# Antibody substitutions against a DUF3168 protein from Eikenella

Let's begin with the surface our antibody fragment covered. On the target, a DUF3168 domain-containing protein from Eikenella, it took in several strands bearing hydrophobic side chains and two loops rich in acidic residues. Every structure and outcome here came from a structural model, so treat them as plausible predictions that nobody has verified.

The target sequence: MEKTIIDAIRSALPTVEVYHDFAPDDAGSPLVVLQRVGGAGNLFMDNATPGGYQIRLQLAVWAVSRLEAVSLSLRIEKALAALPGVAPIGAAQADYDPDTELRGMRQDFYVLE

The starting antibody: VH: EVQLVESGGGVVQPGGSLRLSCVASGFKYPPRRMNWVRQAPGKGLEWVAFVRYGGSKKYYAESVRGRFTISRDDSKNTVFLQMDSLRPEDTAIYYCAKLSLEIGAGGDRMTGAHWGQGTLVTVSS VL: QSALTQPASVSGSPGQSITISCTGTTSDIGGSNYISWYQQHPGKAPKAIIFDVSSRPSGISNRFSGSKFGNTASLTISGLQAEDEADYYCAAYLSGKILLFGGGTKVTVL

Structure prediction before any mutation:
């Protein structure tokens, strides 16, 4: 499933590097990182009754400018919302990475497996 | 393999100047976070200065501010520390150190730190 | 300026476990995971043994572990050995700015 999500992002944003889990220290911008996050998703028991397992993906786009980060974020949301079993958890939130000085848009998604 | 090699240490009189160099190798691209850290004889580690890739962001410990200048030449993967108005309390081994962080969706994480072997600076009459 | 407080010394017998504390503030320890620990033997450069609070670099024994509670980071050495006798420093990286060191802790193996 994560490969399908990555492929959809790459299709929508062909010039942007997409990383699973973490981008390397020297990654160029703009870039996209996605990670399966277990924290908030622990509301669903992994040993629960079959027929409803959801995972929570956290996604961020990092770019030099705020406008670019927002634009890329909206394109990603549109591409992922078109996938069956994928839904955003709220709107994307703005962030700033003081170490890289990149502007981010972070958004979580539920993914039905 | 990652290596940091310091050079330019020596003996100098108070009020004198030295320029330290740190050559980085084994990195795919110029390191983002380069530091100078010093250790006076029998003392602990003291952070001295920090420079980011591209050289625009620089920070100094208060003890060296106005006397030391950090810079970098990314085409040569080299970081410099220009030390002016040297004092006996600047006597130390000077290490070049690189911090590695990976970029995440929810936050960055440290993945390592690399140190050179150090270069000795002695300030005495 | 040590913004991070470590005990000056800690000692233990071979085979025991010891813990070194590193206390700071919310801005350097409590609210950040950019915390690392360095081992330094006499005459040698410092060596990273823990980064990101609790992660070990490749080649570092699992006898070394790191943790954090509130504004205090801790390094634990289990199964203490003679080779563990060294100075240990904690550090906190203030993202995009500076690196803070603790004053160092001398570990003595009795």
């Amino acid at each position: 499933m994560e490969k399908t999500i990555i492929d959809a992002i790459r299709s929508a944003l062909p010039t942007v590097e997409v990383y699973h889990d973490f981008a390397p220290d020297d990654a160029g911008s703009p870039l996209v990182v996605l990670q399966r996050v277990g924290g908030a998703g622990n509301l669903f028991m992994d040993n629960a009754t079959p027929g409803g397992y959801q995972i929570r993906l956290q996604l961020a786009v990092w770019a030099v400018s705020r406008l670019e980060a927002v634009s890329l974020s909206l394109r990603i949301e549109k591409a992922l919302a078109a996938l069956p079993g994928v839904a955003p958890i709220g709107a994307a939130q703005a962030d700033y990475d003081p170490d890289t000085e990149l502007r981010g848009m972070r958004q979580d998604f539920y993914v039905l497996e | 393999e990652v290596q940091l090699v310091e050079s330019g240490g020596g003996v100098v009189q108070p009020g004198g100047s030295l320029r330290l160099s740190c050559v980085a190798s084994g990195f795919k691209y110029p390191p983002r976070r380069m530091n100078w850290v010093r250790q006076a004889p029998g003392k602990g580690l003291e952070w001295v200065a920090f420079v980011r890739y591209g050289g625009s962001k620089k920070y100094y410990a208060e003890s060296v501010r106005g006397r030391f200048t950090i810079s970098r030449d990314d085409s040569k993967n080299t970081v410099f520390l220009q030390m002016d108005s040297l004092r006996p309390e600047d006597t130390a081994i000077y290490y070049c150190a690189k911090l590695s962080l990976e970029i995440g969706a929810g936050g960055d994480r440290m993945t390592g730190a690399h140190w050179g072997q150090g270069t000795l600076v002695t300030v005495s009459s | 300026q040590s913004a991070l407080t470590q005990p000056a010394s800690v000692s233990g017998s071979p085979g025991q476990s010891i813990t070194i504390s590193c206390t700071g503030t919310t801005s350097d320890i409590g609210g950040s995971n950019y915390i690392s620990w360095y081992q330094q033997h006499p005459g040698k450069a410092p060596k990273a043994i823990i980064f990101d609070v609790s992660s070990r670099p490749s080649g570092i024994s699992n006898r070394f572990s790191g943790s954090k509670f509130g504004n205090t980071a801790s390094l634990t050495i289990s199964g203490l050995q003679a080779e563990d006798e060294a100075d240990y420093y904690c550090a906190a990286y203030l993202s995009g700015k500076i690196l803070l060191f603790g004053g160092g802790t001398k570990v003595t193996v009795l």

I'll mark antibody residues VH or VL, numbered sequentially along each chain. In every round, a variant was made from the best design so far, the parent, and compared with it.

## Round 1: VH R32Y and VH E102W

VH R32 formed a salt bridge with the target's D25 and hydrogen bonds to the backbone of D25 and A27, while VH E102 rested against the target's F22. The prediction flagged a possible large loss of affinity. The model could not place the variant reliably. Losing arginine's charge beside an acidic loop was a plausible cause, but so was the bulky tryptophan.

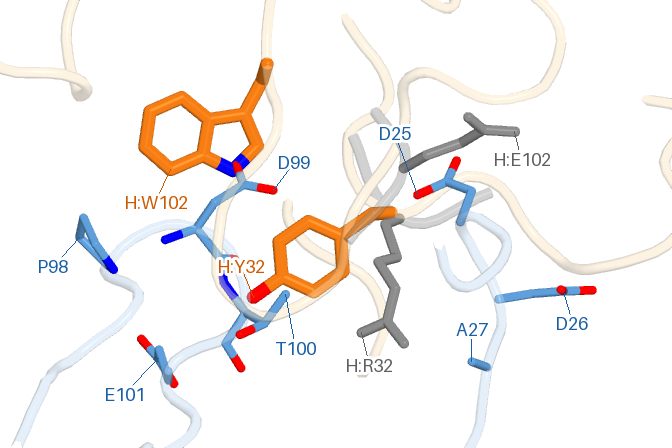
VH R32Y and E102W laid onto the parent's pose, with the target's D25, A27 and D99; old side chains are gray, new ones orange and target residues blue. These views use one predicted model apiece and draw its polar contacts as dashes; some don't hold up in repeat predictions, and the text doesn't count them.

## Round 2: VH I103L

VH I103 nestled against the target's L31, W62 and T100 and made a backbone hydrogen bond with A23. With leucine, predicted binding deteriorated. The side chain kept W62 and reached D97, but left L31 and T100. Nearby, VH A105 lost the target's V33, and VH G106 its hydrogen bond to Q58. Moving a single branch had apparently disturbed the fit of the CDR-H3 tip.

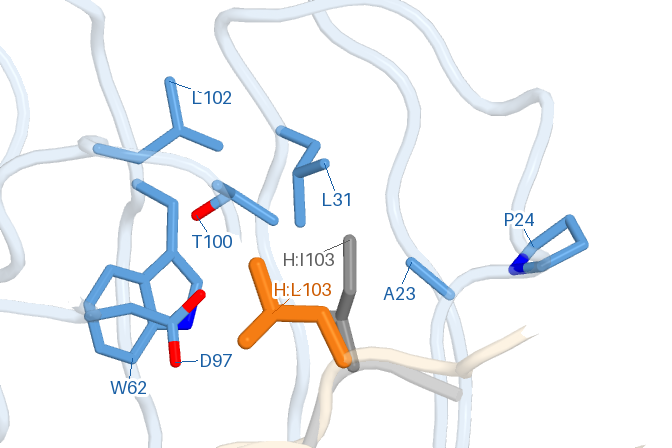
VH I103L with the target's L31, W62, D97 and T100.

## Round 3: VH E102M

This time VH E102, the residue against the target's F22, changed alone. What methionine produced was much weaker predicted binding, with no dependable placement on the target. Methionine usually suits an aromatic neighbour, so that contact did not explain the result. Perhaps glutamate helped hold the loop's shape.

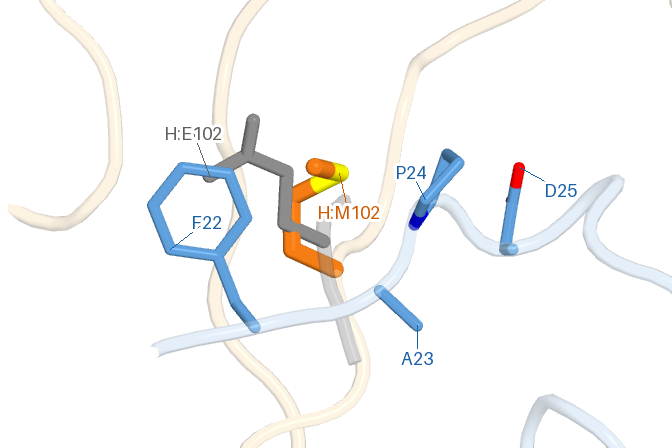
VH E102M with the target's F22 and A23.

## Round 4: VH I103L and VL L99F

VH I103, beside the target's L31, W62 and T100, changed together with VL L99, which had no lasting target contact. Given both substitutions, the model expected greatly diminished binding. Leucine repeated its earlier contacts and losses, and VH A105 also lost its hydrogen bond to the target's R106. VL F99 still made no lasting contact, so its apparent extra cost was probably indirect.

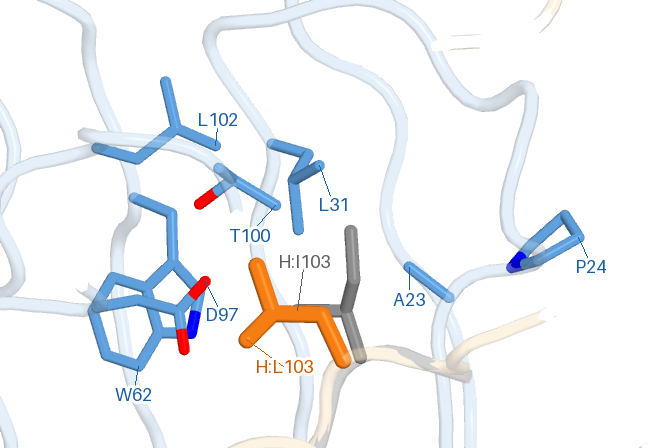
VH I103L with the target's A23, W62 and D97.

## Round 5: VH Y29K and VH I103L

VH Y29 leaned on the target's D26, and VH I103 again started against L31, W62 and T100. This pair drew a flag for a possible affinity loss. Lysine stayed against D26 without forming a salt bridge, while leucine again gave up L31 and T100. The outcome resembled VH I103L alone, suggesting that lysine changed little.

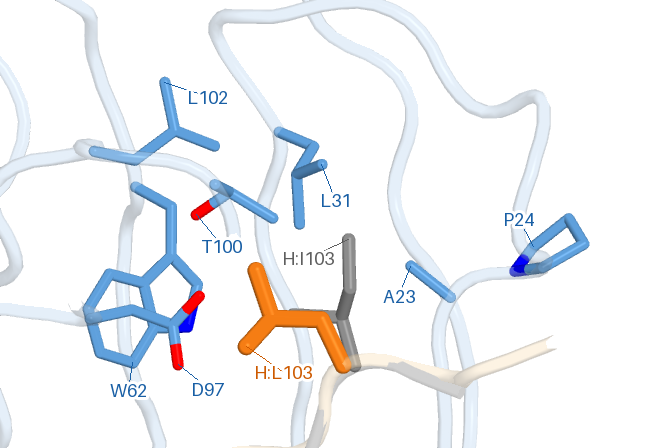
VH I103L with the target's L31, W62 and T100.

## Round 6: VH A105G and VH D108I

VH A105 fitted against the target's V33, Q58 and L59, with its backbone hydrogen-bonded to R106. VH D108 sat near the like charges of the target's D97 and D99. Modelled binding deteriorated sharply, and no trustworthy pose emerged. Glycine may have sacrificed packing and stiffness, or isoleucine may have suited the charged surroundings poorly.

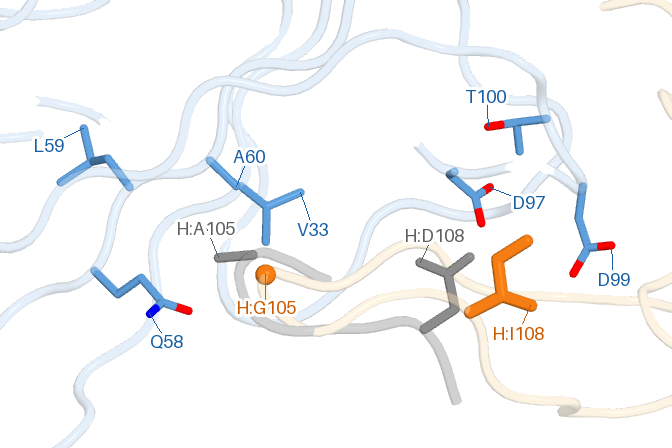
VH A105G and D108I with the target's V33, Q58, D97 and D99.

## Round 7: VH Y29H

Here VH Y29, lying against the target's D26, changed by itself. Histidine produced essentially unaltered predicted binding, and the parent stayed. The smaller ring only brushed the target's D26, A27 and G28, while VH R33 and VL S95 gained hydrogen bonds to D99. Tyrosine's packing seemed dispensable, or those gains offset its loss.

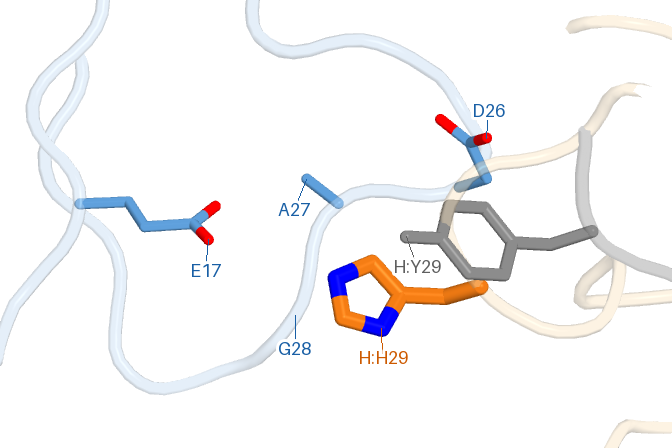
VH Y29H with the target's D26, A27 and G28.

## Round 8: VH S100M and VH G104E

VH S100 grazed the target's D25, and the backbone of VH G104 hydrogen-bonded to the target's W62. For this pair, the model expected far poorer binding and could not settle on a pose. I suspected that glutamate crowded the loop's tip, though methionine could also have been responsible.

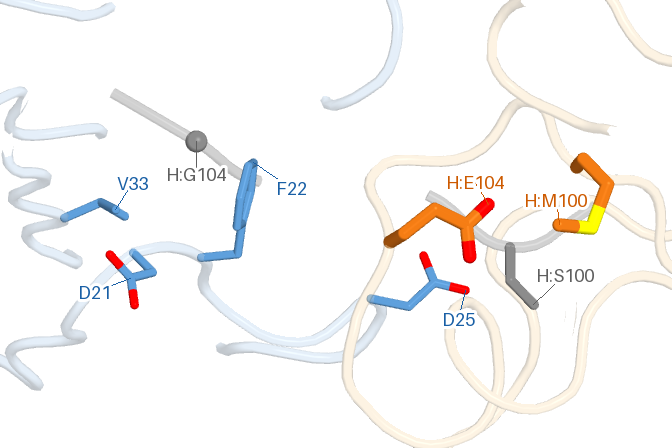
VH S100M and G104E laid onto the parent's pose, with the target's F22, D25 and V33.

## Round 9: VL S95Y

VL S95 had only glancing contact with the target's P98 and D99. Tyrosine was flagged for a possible steep drop in affinity. Its ring settled against P98, but VL Y93 lost its packing with the target's D99, and VH I103 with L31. The extra bulk may have nudged the antibody away from more valuable contacts.

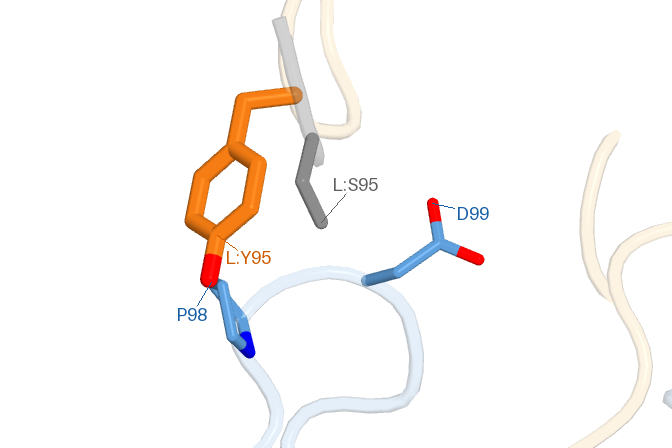
VL S95Y with the target's P98 and D99.

## Round 10: VH I103M and VH A105V

VH I103 touched the target's L31, W62 and T100, while VH A105 touched V33, Q58 and L59. Predicted binding fell far below the parent's. Methionine reached the target's D97 and L102 but left L31, and valine reached L34 but left L59. The backbone hydrogen bonds from VH positions 104 to 106 to the target's W62, R106 and Q58 disappeared. Together, the new side chains probably kept the loop from seating closely.

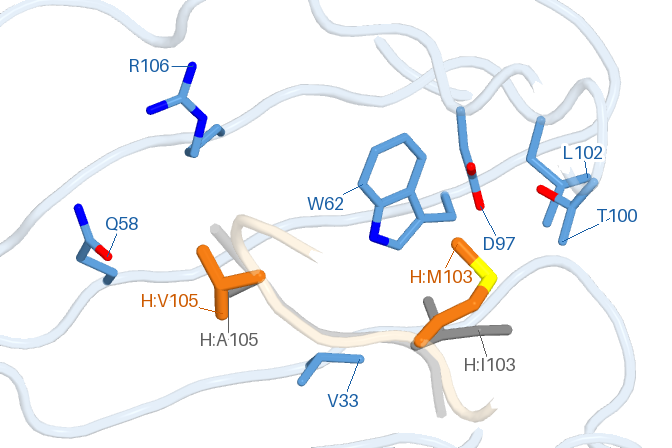
VH I103M and A105V with the target's V33, Q58, W62 and L102.

## Round 11: VL G96Q

VL G96 skimmed the target's P98 and D99. What glutamine produced in the model was weaker binding. It pressed against P98, and VL Y93 lost its packing with D99. That echoed VL S95Y and suggested there was little spare room beside this target loop.

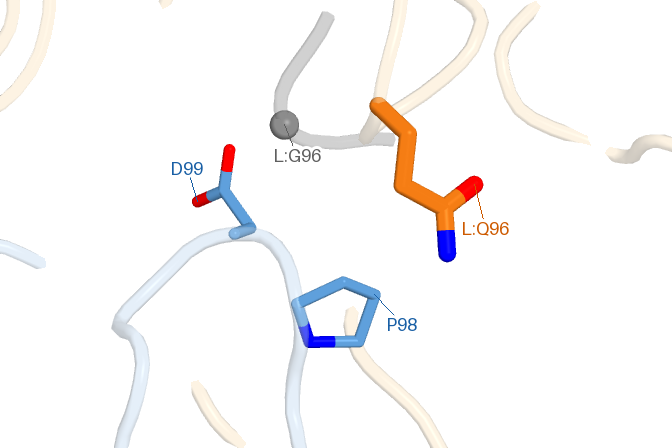
VL G96Q with the target's P98 and D99.

## Round 12: VH D108E

VH D108 lay close to the target's acidic D97 and D99. Given glutamate, the model expected greatly diminished binding and offered no reliable pose. The longer side chain may have brought like charges closer. But the variant carrying neutral isoleucine had also fared badly, so aspartate may have had a role in shaping the loop.

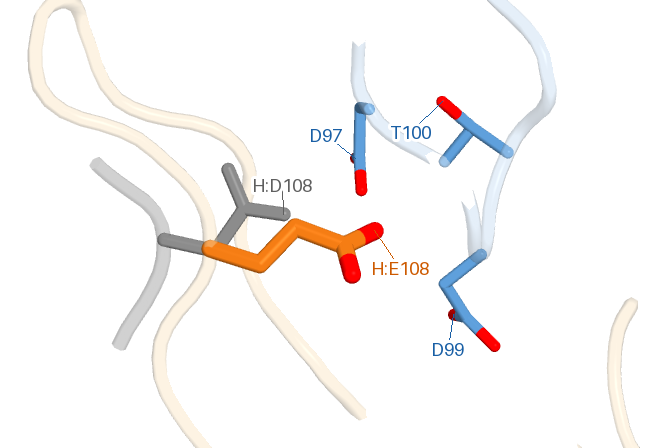
VH D108E with the target's D97, D99 and T100.

## Round 13: VH L99N

VH L99 made only marginal contact with the target's D25. Asparagine raised a flag for a possible major affinity loss. Its own contact remained marginal, but VH R33 lost its salt bridge to D25. Leucine may have supported the antibody's loops from within, a job less suited to a polar side chain.

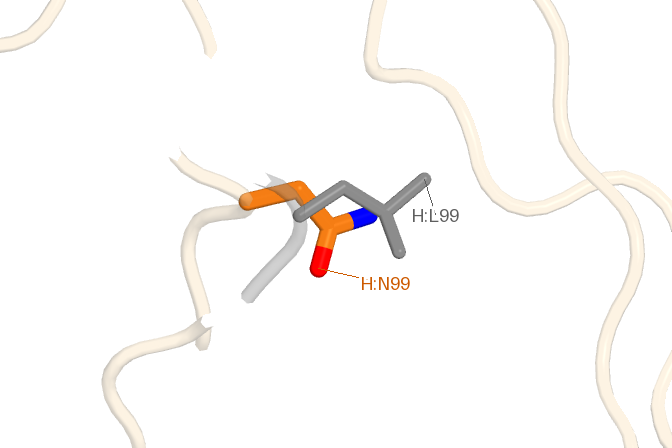
VH L99N, with no target residue close enough to be drawn.

## Round 14: VH Y29R and VH S100D

VH Y29 rested on the target's D26, and VH S100 lightly touched D25. Predicted binding improved, and this variant became the parent. Arginine formed a salt bridge with the target's E17, hydrogen-bonded to the backbone of D26 and lay along A27 and G28. VH K28 also gained contact with D26, while the new aspartate sat near the like charge of D25. Arginine's reach and multiple hydrogen-bond donors offered the likelier explanation, since lysine had made no such bridge, but neither substitution was tested alone.

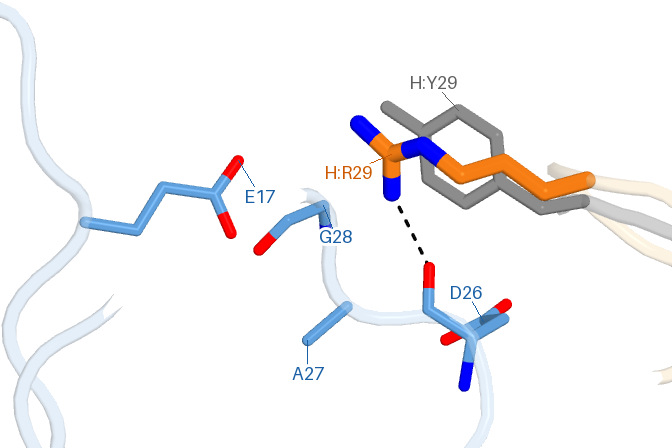
VH Y29R with the target's E17, D26, A27 and G28, the old binder laid onto the new pose.

## Round 15: VH R52F and VH G106Y

In the new parent, VH R52 formed a salt bridge with the target's E101 and a hydrogen bond to the backbone of P98. The backbone of VH G106 hydrogen-bonded to the target's Q58. The pair produced much weaker predicted binding, without a credible pose. Tyrosine may have overfilled the space at the loop's tip, though I could not separate its effect from phenylalanine's.

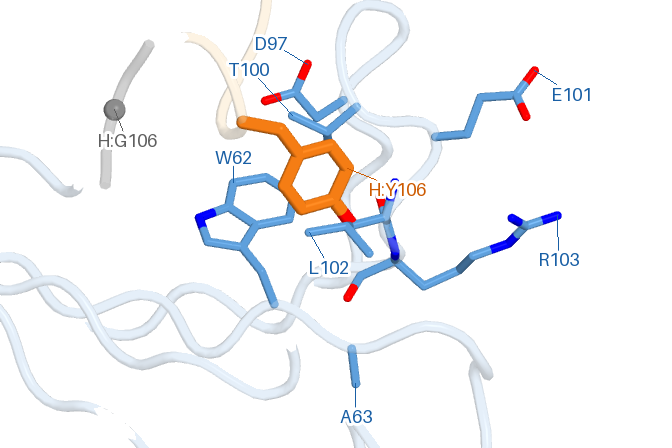
VH G106Y laid onto the parent's pose, with the target's W62, D97, T100 and L102.

## Round 16: VH R52H

Now VH R52 changed alone, from its place bonded to the target's E101 and P98. Given histidine, the model expected improved binding, and the substitution was carried forward. The ring gave up both bonds and sat against the target's T100 and E101. VL Y34 gained packing with the target's D99, and the backbone of VH L101 a hydrogen bond to D25. A compact, polar ring perhaps let the surfaces settle closer, while VH K57 still paired with the target's E101.

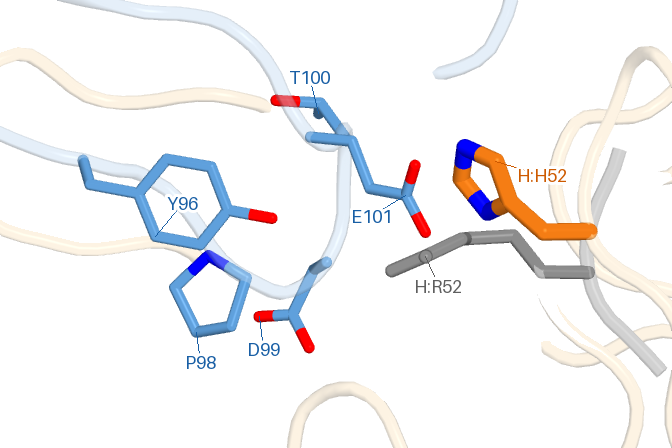
VH R52H with the target's P98, T100 and E101.

## Round 17: VH K28E

VH K28 lay against the target's D26. The prediction flagged a possible large affinity loss for glutamate, so the parent stayed. The new residue held no lasting contact, VH R29 lost its salt bridge to the target's E17, and VL Y34 lost its packing with D99. Repulsion from the acidic loop was the likely reason.

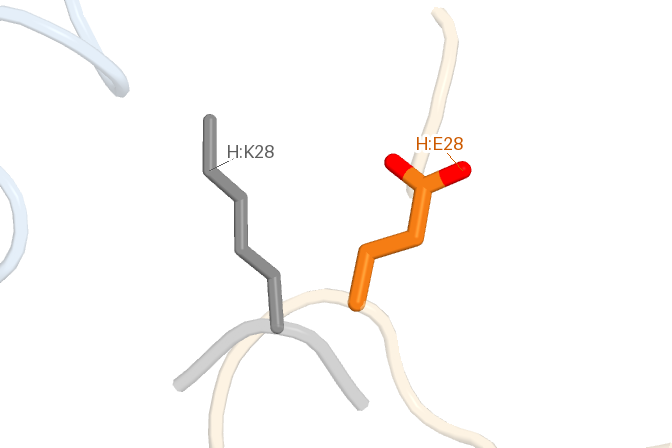
VH K28E, the old binder laid onto the new pose, with no target residue close enough to be drawn.

## What this target wanted from a binder

The best design came from round 16 and carried VH Y29R, S100D and R52H. It had a confidently modelled interface and was predicted to bind far better than the start.

The final antibody: VH: EVQLVESGGGVVQPGGSLRLSCVASGFKRPPRRMNWVRQAPGKGLEWVAFVHYGGSKKYYAESVRGRFTISRDDSKNTVFLQMDSLRPEDTAIYYCAKLDLEIGAGGDRMTGAHWGQGTLVTVSS VL: QSALTQPASVSGSPGQSITISCTGTTSDIGGSNYISWYQQHPGKAPKAIIFDVSSRPSGISNRFSGSKFGNTASLTISGLQAEDEADYYCAAYLSGKILLFGGGTKVTVL

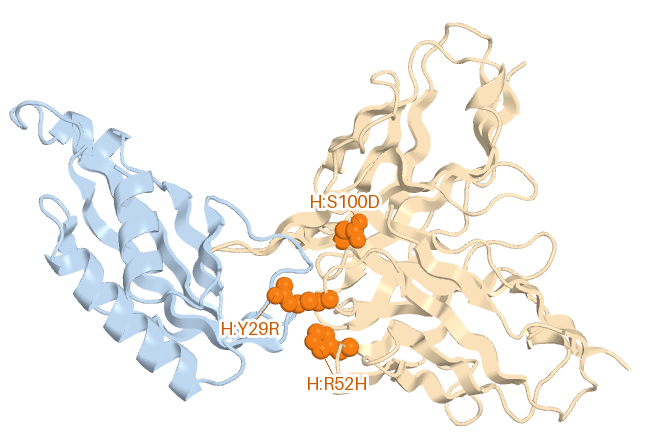
The final complex, with the target pale blue, the binder pale orange and side chains that differ from the start as orange spheres.

So what did the predictions favor? Along the target's E17 and D25 to G28, they favored basic side chains: VH K28, R29, R32, R33 and K98. Over the strands, they favored VH I103 against the target's L31, followed by small residues, VH G104, A105 and G106, that could lie close to W62, V33 and Q58. Around the target's P98 to E101, they favored compact VH H52 alongside VH K57, with VL Y34 and Y93 meeting D99 and small residues at VL 95 and 96.

They disfavored an acid at VH 28, extra bulk beside the target's P98, and the variants that reshaped the CDR-H3 tip. They also favored keeping VH L99, E102 and D108, whose target contacts alone gave little hint of their importance.